The target was a MoaD/ThiS family protein from a Myxococcales bacterium.

Target sequence: MTDQPQNPSVAGLKITVVSIGRQRHVNVPAGSTCADALTAAGFDAQGYSLTLNGSHCQLHERPSDGDILALTPKVDGGC

Starting minibinder: SRLYQKQVNSFLDVYEDMVRETDSKRTLKQLLRQILFLNSEVEKEFRHDEKVRKRFQRKFDKLISLVLRKLAQ

Co-folded model of the target and the binder:
């Protein structure tokens, strides 16, 4: 361990990322973007609609602590 | 469309699990917004297929009722 174990209260964002068939809870630094949360969760947004707390959002938008980010299915391509 | 229906059902299962797992009013309100978004998308997708639309409408209504009951606790 470097000197990082000293601060369990380090401010960060706890984001829940929802995709088909699963959810993942991730912790990201304050100021992180939706893209950062997706990377932390191991999800790829390609082919999905991205919503933050029920509203369309862009990858560059910054979530708040406790937010829910969902990769909802698209009807594109097959239609 | 059958793939999309399967994907929507999978999301409903995840959302139901999340609703049952949490007692946080804030989390429940955020889940409600996500559920309402997906409900709106499904209504638009199946606006011309009354049978499928009504089937999903019932599923969404049940889940929304569960959220509202937990919010009222």
């Amino acid at each position: 361990m470097t000197d990082q174990p000293q601060n369990p209260s380090v401010a960060g964002l706890k984001i829940t990322v929802v995709s088909i068939g699963r959810q993942r809870h991730v912790n990201v630094p304050a100021g992180s973007t939706c893209a950062d949360a997706l990377t932390a969760a191991g999800f790829d947004a390609q082919g999905y609609s991205l919503t933050l707390n029920g509203s369309h959002c862009q990858l560059h938008e910054r979530p708040s602590d406790g937010d829910i980010l969902a990769l909802t299915p698209k009807v594109d391509g097959g239609c | 469309s059958r793939l999309y229906q399967k994907q929507v059902n999978s999301f409903l299962d995840v959302y139901e699990d999340m609703v049952r797992e949490t007692d946080s009013k804030r989390t429940l309100k955020q889940l409600l917004r996500q559920i309402l978004f997906l409900n709106s998308e499904v209504e638009k997708e199946f606006r011309h297929d009354e049978k499928v639309r009504k089937r999903f409408q019932r599923k969404f209504d049940k889940l929304i009722s569960l959220v509202l009951r937990k919010l009222a606790q």

Every structure and outcome described here was predicted computationally, and none has been tested by experiment.

## Round 1: position 4

The binder substitution Y4→I produced a large predicted loss. In helix 1, the tyrosine had rested against the target's P73, K74 and V75, whereas isoleucine made no lasting contact. The shorter, branched side chain probably could not reach this stretch, and Y4 stayed.

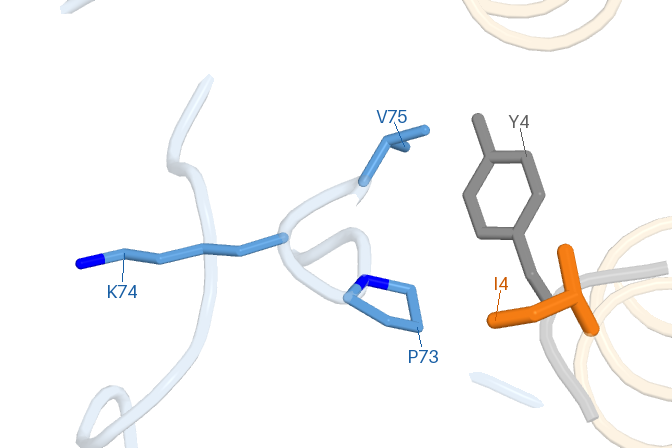
Y4→I beside target P73, K74 and V75, with the old side chain in gray, the new one in orange and target residues in blue. Each close-up shows one of several predicted models, with close polar atoms joined by dashes; the discussion ignores those that don't recur across predictions.

## Round 2: positions 15 and 21

Y15→F + E21→Q ranked worse and was dropped. Binder Y15 had leaned on target V18, and binder E21 had hydrogen-bonded to target Q23. Their replacements only grazed those partners, although binder F11 gained contact with target A70. Either conservative change could have caused the loss.

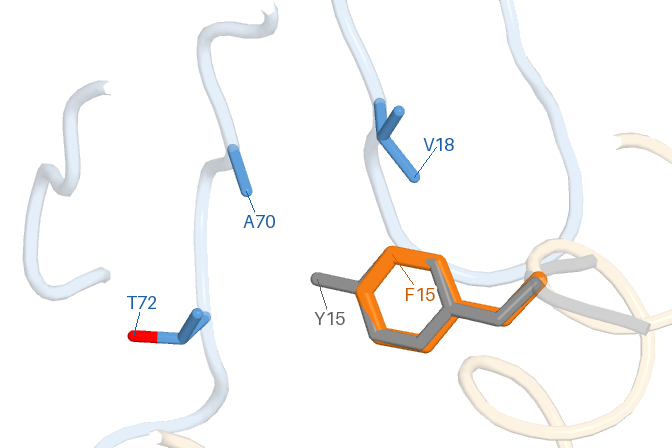
Y15→F with target V18, A70 and T72.

## Round 3: position 34

With Q34→E, the modelled interaction got much weaker. In helix 2, the glutamine had hydrogen-bonded to the target's T51 side chain and to the backbone of T51 and I68. The variant could not be placed reliably and was discarded. Glutamate adds a charge and removes the amide's ability to donate hydrogen bonds, which this sequence apparently could not accommodate.

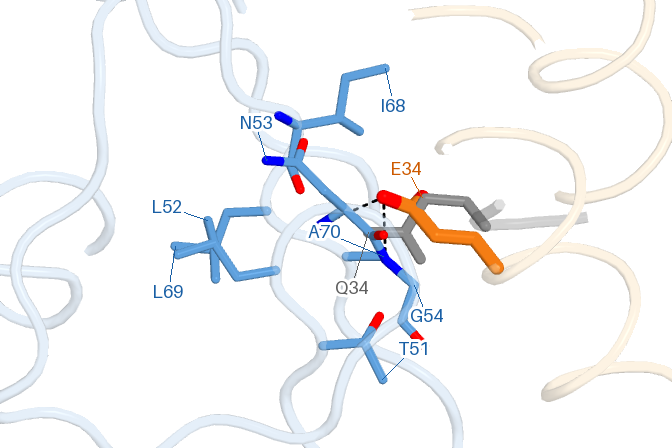
Q34→E among target T51, N53, G54 and I68.

## Round 4: positions 10 and 34

S10→E + Q34→E outperformed the starting design in silico and became the best design so far. Binder position 10 traded a hydrogen bond to the backbone of target G21 for packing against I20. Binder E34 still bonded to target T51, but its backbone partners shifted to the loop residues N53 and G54. Target N53 also gained hydrogen bonds from binder Q30 and R33, while binder Y15 left target V18.

Only S10→E separated this variant from the previous one, so it made the difference when E34 was present. A substitution's effect can thus depend on a residue in another helix.

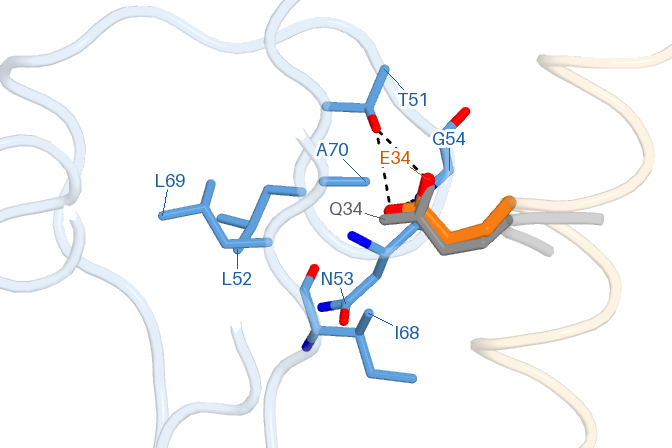
Q34→E in the double substitution, with target T51, N53, G54 and I68.

## Round 5: positions 31 and 37

L31→A + F37→I was far inferior by the score and was rejected. Binder L31 had covered target I68, and binder F37 had lain across target T51 and T72. With both side chains reduced, no dependable binding arrangement emerged. Lost nonpolar packing along helix 2 is a plausible cause, though the two effects cannot be separated.

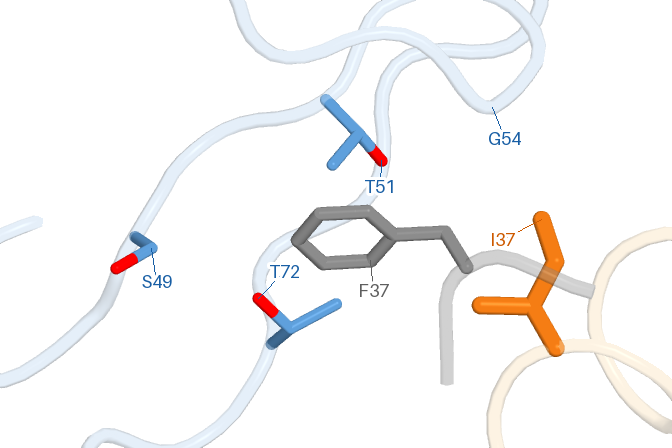
F37→I with target S49, T51, G54 and T72.

## Round 6: position 41

E41→R left the ranking essentially unchanged. The glutamate had made no persistent contact, while arginine reached target S49 and T72 and hydrogen-bonded to both. New bonds at an exposed site may do little more than replace bonds to water. The best design so far kept E41.

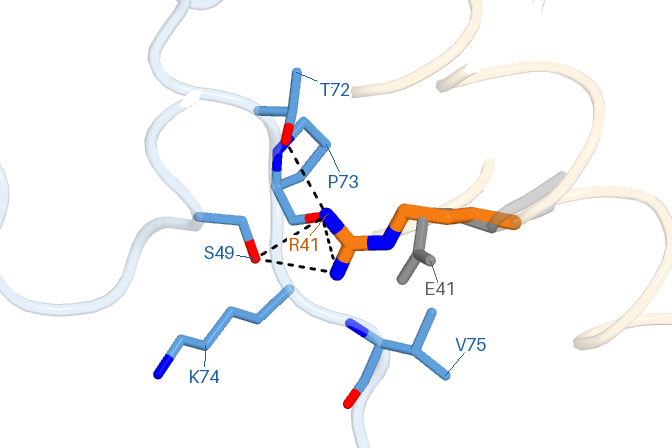
E41→R near target S49, T72 and V75.

## Round 7: positions 18 and 34

M18→L + E34→I underperformed by a wide margin in silico and was set aside. Binder L18 retained target V18 and Q23 but lost methionine's contact with I68. Binder I34 sat against target N53, G54, I68 and A70 without any of glutamate's hydrogen bonds. Binder F11 also lost target V18, S19 and I20. The missing polar bonds probably mattered, but the disturbance involved both helices.

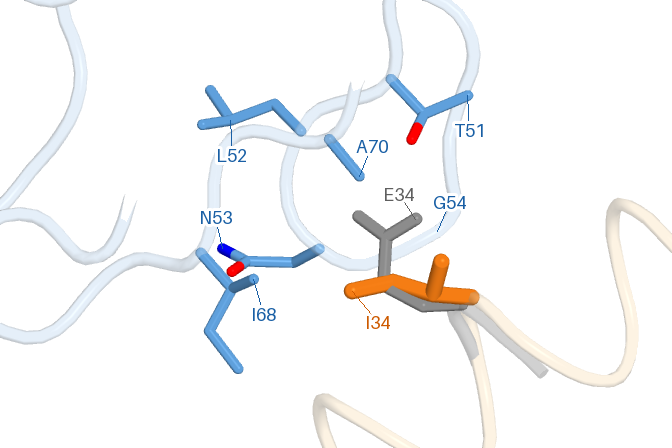
E34→I with target T51, N53, G54, I68 and A70.

## Round 8: position 7

Q7→F gave a predicted loss, so Q7 remained. Both side chains contacted target I20 and P73, and the contacts therefore do not explain the result. Having nonpolar neighbors did not make this a better site for an aromatic ring.

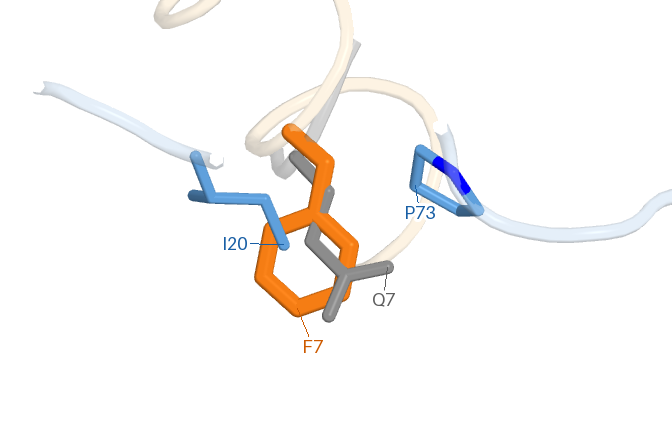
Q7→F beside target I20 and P73.

## Round 9: position 11

F11→M ranked better and was carried forward. Phenylalanine had spread over target V18 to I20 and A70 to P73. Methionine touched only I20, T72 and P73, while binder Y15 regained target V18. A slimmer, flexible side chain may have let helix 1 settle more comfortably, even though its own footprint shrank.

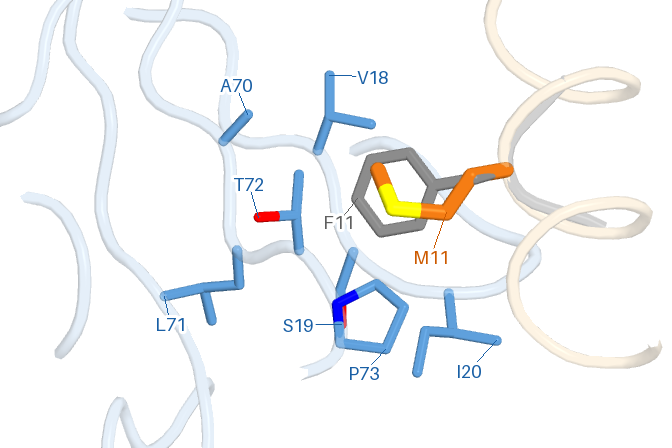
F11→M with target V18 to I20 and A70 to P73.

## Round 10: positions 18 and 33

M18→Q + R33→H brought a large predicted loss, and neither substitution was kept. Binder M18 had lain against target T16, V18, Q23 and I68, and binder R33 had hydrogen-bonded to the backbone of target N53. The variant's placement was too uncertain to interpret. A polar amide may suit the partly hydrophobic patch poorly, and histidine lacks arginine's reach, but neither was tested alone.

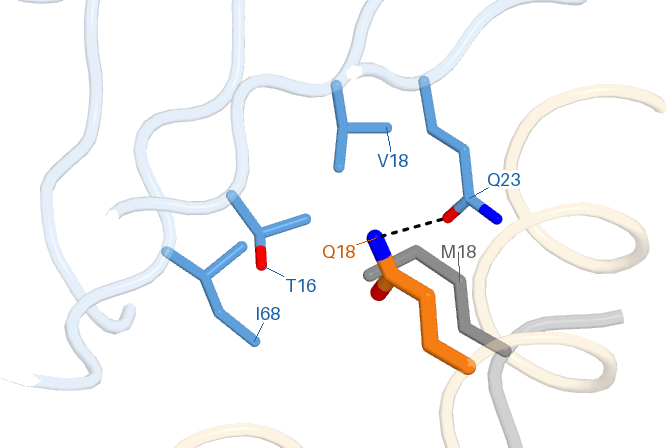
M18→Q with target T16, V18, Q23 and I68.

## Round 11: positions 18 and 21

The modelled interaction got weaker with M18→F + E21→W. Binder F18 preserved contact with target T16, V18 and I68 but exchanged Q23 for H25. Binder W21 also met target H25, whereas the glutamate had only brushed Q23. The two rings may have been too bulky here, and the pair was dropped.

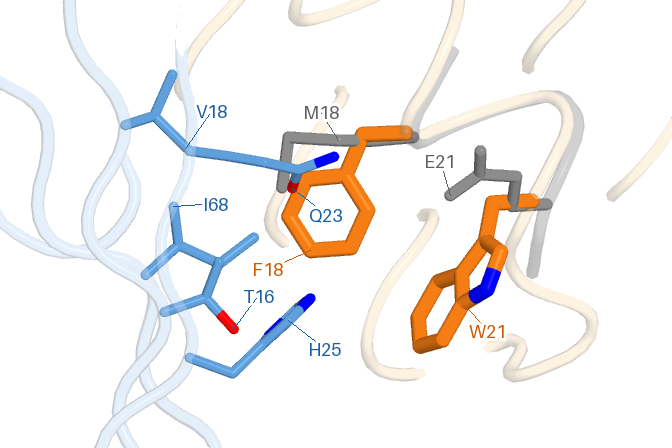
M18→F + E21→W with target T16, V18, Q23, H25 and I68.

## Round 12: position 34

E34→F ranked far worse, and E34 stayed. The ring touched target T51 to G54, I68 and A70, but could not reproduce glutamate's hydrogen bonds to T51 and the loop backbone. Binder Q30 also lost its bond to target D67 and its packing against N53, and binder Y15 lost target V18. This single substitution suggests that broad nonpolar contact cannot replace the polar network around the loop.

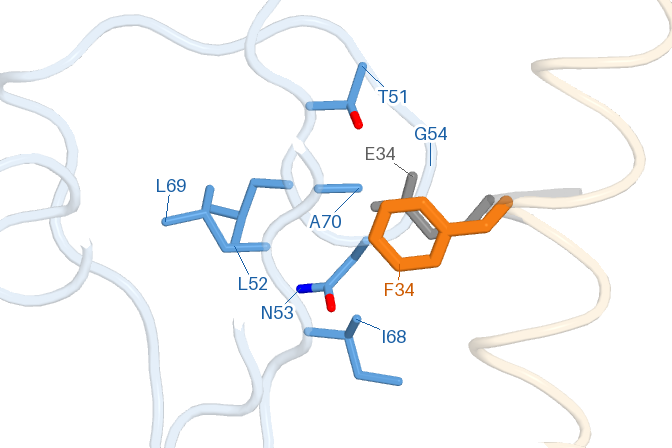
E34→F among target T51 to G54 and I68 to A70.

## Round 13: positions 26 and 34

R26→L + E34→M was inferior by the score and was not retained. Binder R26 had formed a salt bridge with target D67, bonded to the backbone of D65 and touched G66; leucine held none of these. Binder M34 lay against target N53, G54 and I68 without hydrogen bonding. Binder Y15 and F37 lost target V18 and T72, respectively. Both substitutions removed polar interactions, so both may have contributed.

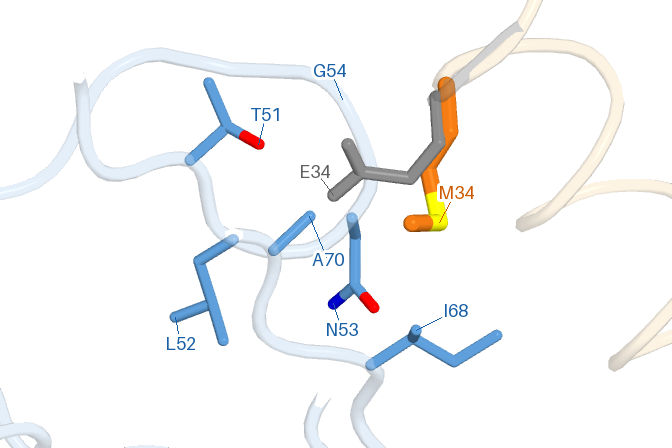
E34→M with target T51, N53, G54 and I68.

## Round 14: positions 30 and 31

Q30→N + L31→M ranked about level with the best design so far and was not adopted. Binder N30 bonded to the backbone of target G66 in place of glutamine's bonds to N53 and D67, while binder M31 covered target I68 as leucine had. Binder R26 lost its salt bridge, and binder E34 gained contact with target I68. This region seemed able to rearrange at little cost.

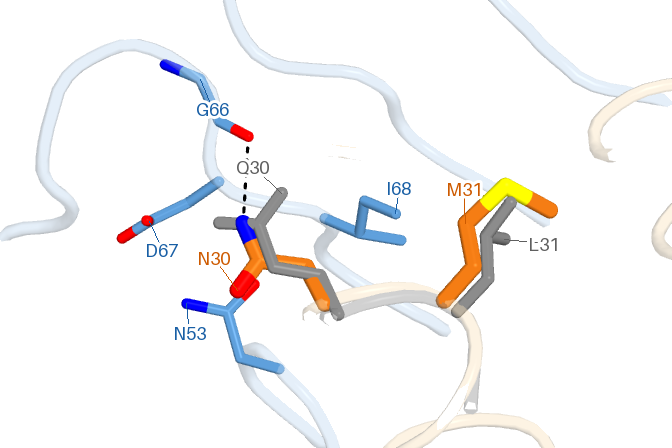
Q30→N + L31→M with target N53, G66, D67 and I68.

## Round 15: positions 8 and 41

V8→A + E41→R yielded a predicted gain, and both entered the best design so far. Binder V8 had only skimmed target P73, and alanine had no stable partner. Binder R41, unlike the glutamate, rested against target T72 and V75. Nearby, binder Y4 gained a hydrogen bond to the backbone of target P73, and binder F37 and K44 reached target S49 and V75, respectively. In exchange, binder Y4, M11 and F37 lost their respective contacts with target K74, P73 and G54.

E41→R alone had been neutral in round 6, before F11→M, so the gain cannot be assigned to arginine by itself. The shifted contacts suggest a small resettling of both helices.

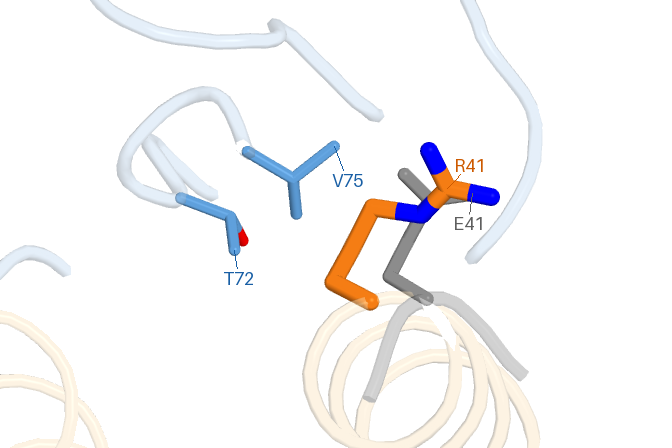
E41→R beside target T72 and V75.

## Round 16: positions 11 and 15

M11→Y + Y15→W underperformed heavily in silico and was discarded. Binder Y11 covered more of the target than methionine had and hydrogen-bonded to the backbone of I20 and L71. Binder W15 extended beyond target V18 to I68 and A70. However, binder Q30 lost target I68, and binder R41 traded target T72 for a bond to S49. The larger rings may have crowded the interface, consistent with the earlier preference for methionine over phenylalanine.

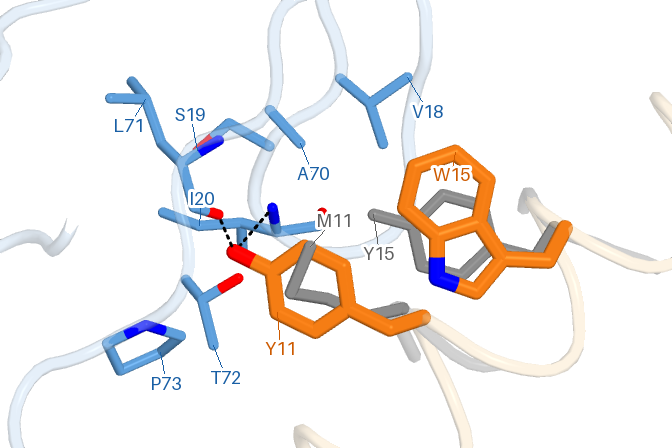
M11→Y + Y15→W with target V18 to I20 and A70 to P73.

## Round 17: positions 30 and 33

Q30→M + R33→K made no appreciable difference by the score and was not carried forward. Binder M30 still touched target N53 and I68, and binder K33 still touched N53, but the hydrogen bonds from both positions disappeared. Binder R26 also lost contact with target G66. Those bonds appeared dispensable as long as the side chains still covered the site.

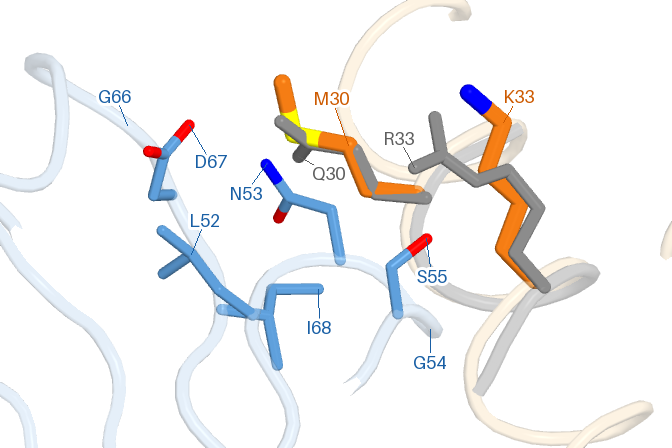
Q30→M + R33→K with target N53, G66, D67 and I68.

## Round 18: positions 10 and 41

E10→S + R41→E made the modelled interaction much weaker, so E10 and R41 stayed. Binder E10 had contacted target I20, and binder R41 had contacted target T72 and V75. Restoring the starting residues left no trustworthy placement. As in round 3, the binder paired S10 with E34, a likely source of trouble, although the change at position 41 may also have contributed.

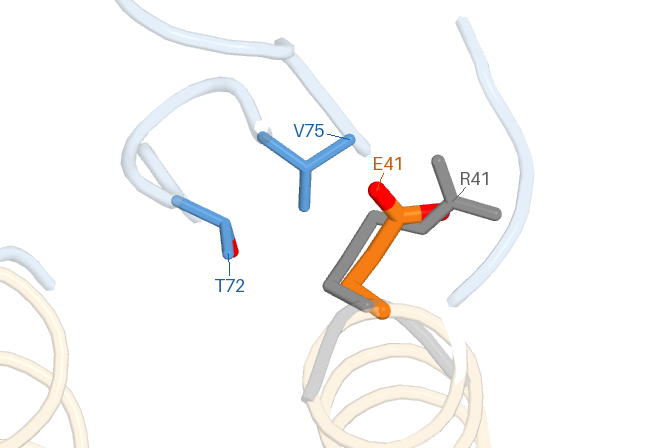
R41→E near target T72 and V75, with the variant superimposed on the earlier design's pose.

## Round 19: position 4

Y4→W produced neither a clear predicted gain nor a loss, and Y4 was retained. Tryptophan still lay against target P73, moved the backbone hydrogen bond from P73 to K74, and gave up V75. Binder M11 lost target S19. Together with round 1, this suggests that the site accepts large aromatic side chains more readily than a short aliphatic one.

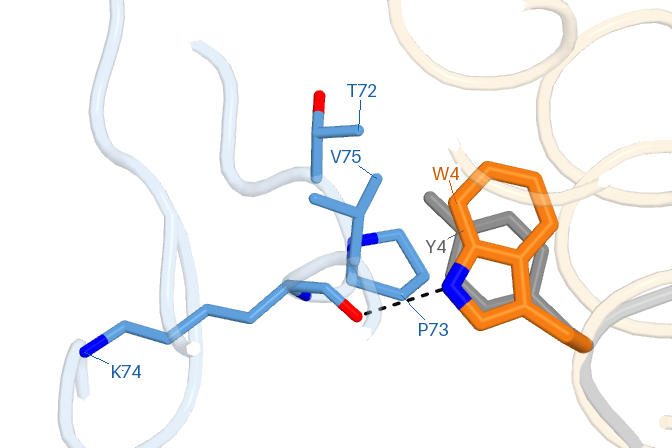
Y4→W with target T72, P73, K74 and V75.

## The final design

The best design overall came from round 15. It carried V8→A + S10→E + F11→M + Q34→E + E41→R, ranked far better than the start and had a confidently predicted interface.

Final sequence: SRLYQKQANEMLDVYEDMVRETDSKRTLKQLLREILFLNSRVEKEFRHDEKVRKRFQRKFDKLISLVLRKLAQ

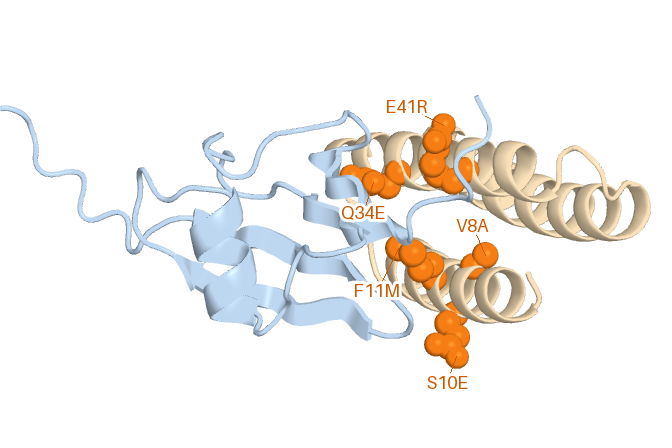
The final complex, with the target in pale blue, the binder in pale orange and side chains that differ from the start as orange spheres.

## What the target wants from a binder

On binder helix 1, the predictions favored an aromatic residue at position 4 against target P73, glutamine over phenylalanine at 7, and flexible methionine at 11 against target I20 and T72. Binder M18 covered target T16, V18 and Q23; every variant replacing it ranked worse, although each carried a second substitution.

On helix 2, they favored E34 hydrogen-bonded to target T51 and the N53–G54 backbone, provided the binder also carried E10. Sizable nonpolar residues at binder positions 31 and 37, facing target I68 and T51/T72, were supported as a pair, as were binder A8 and R41. Binder R26 supplied polar contacts to the target's D65–D67 loop, though its salt bridge appeared dispensable, and binder positions 30 and 33 tolerated the alternatives tried.

The predictions disfavored binders with a nonpolar residue at 34, S10 alongside E34, smaller side chains at both 31 and 37, or added aromatic bulk along the middle of helix 1, even where that bulk touched more of the target.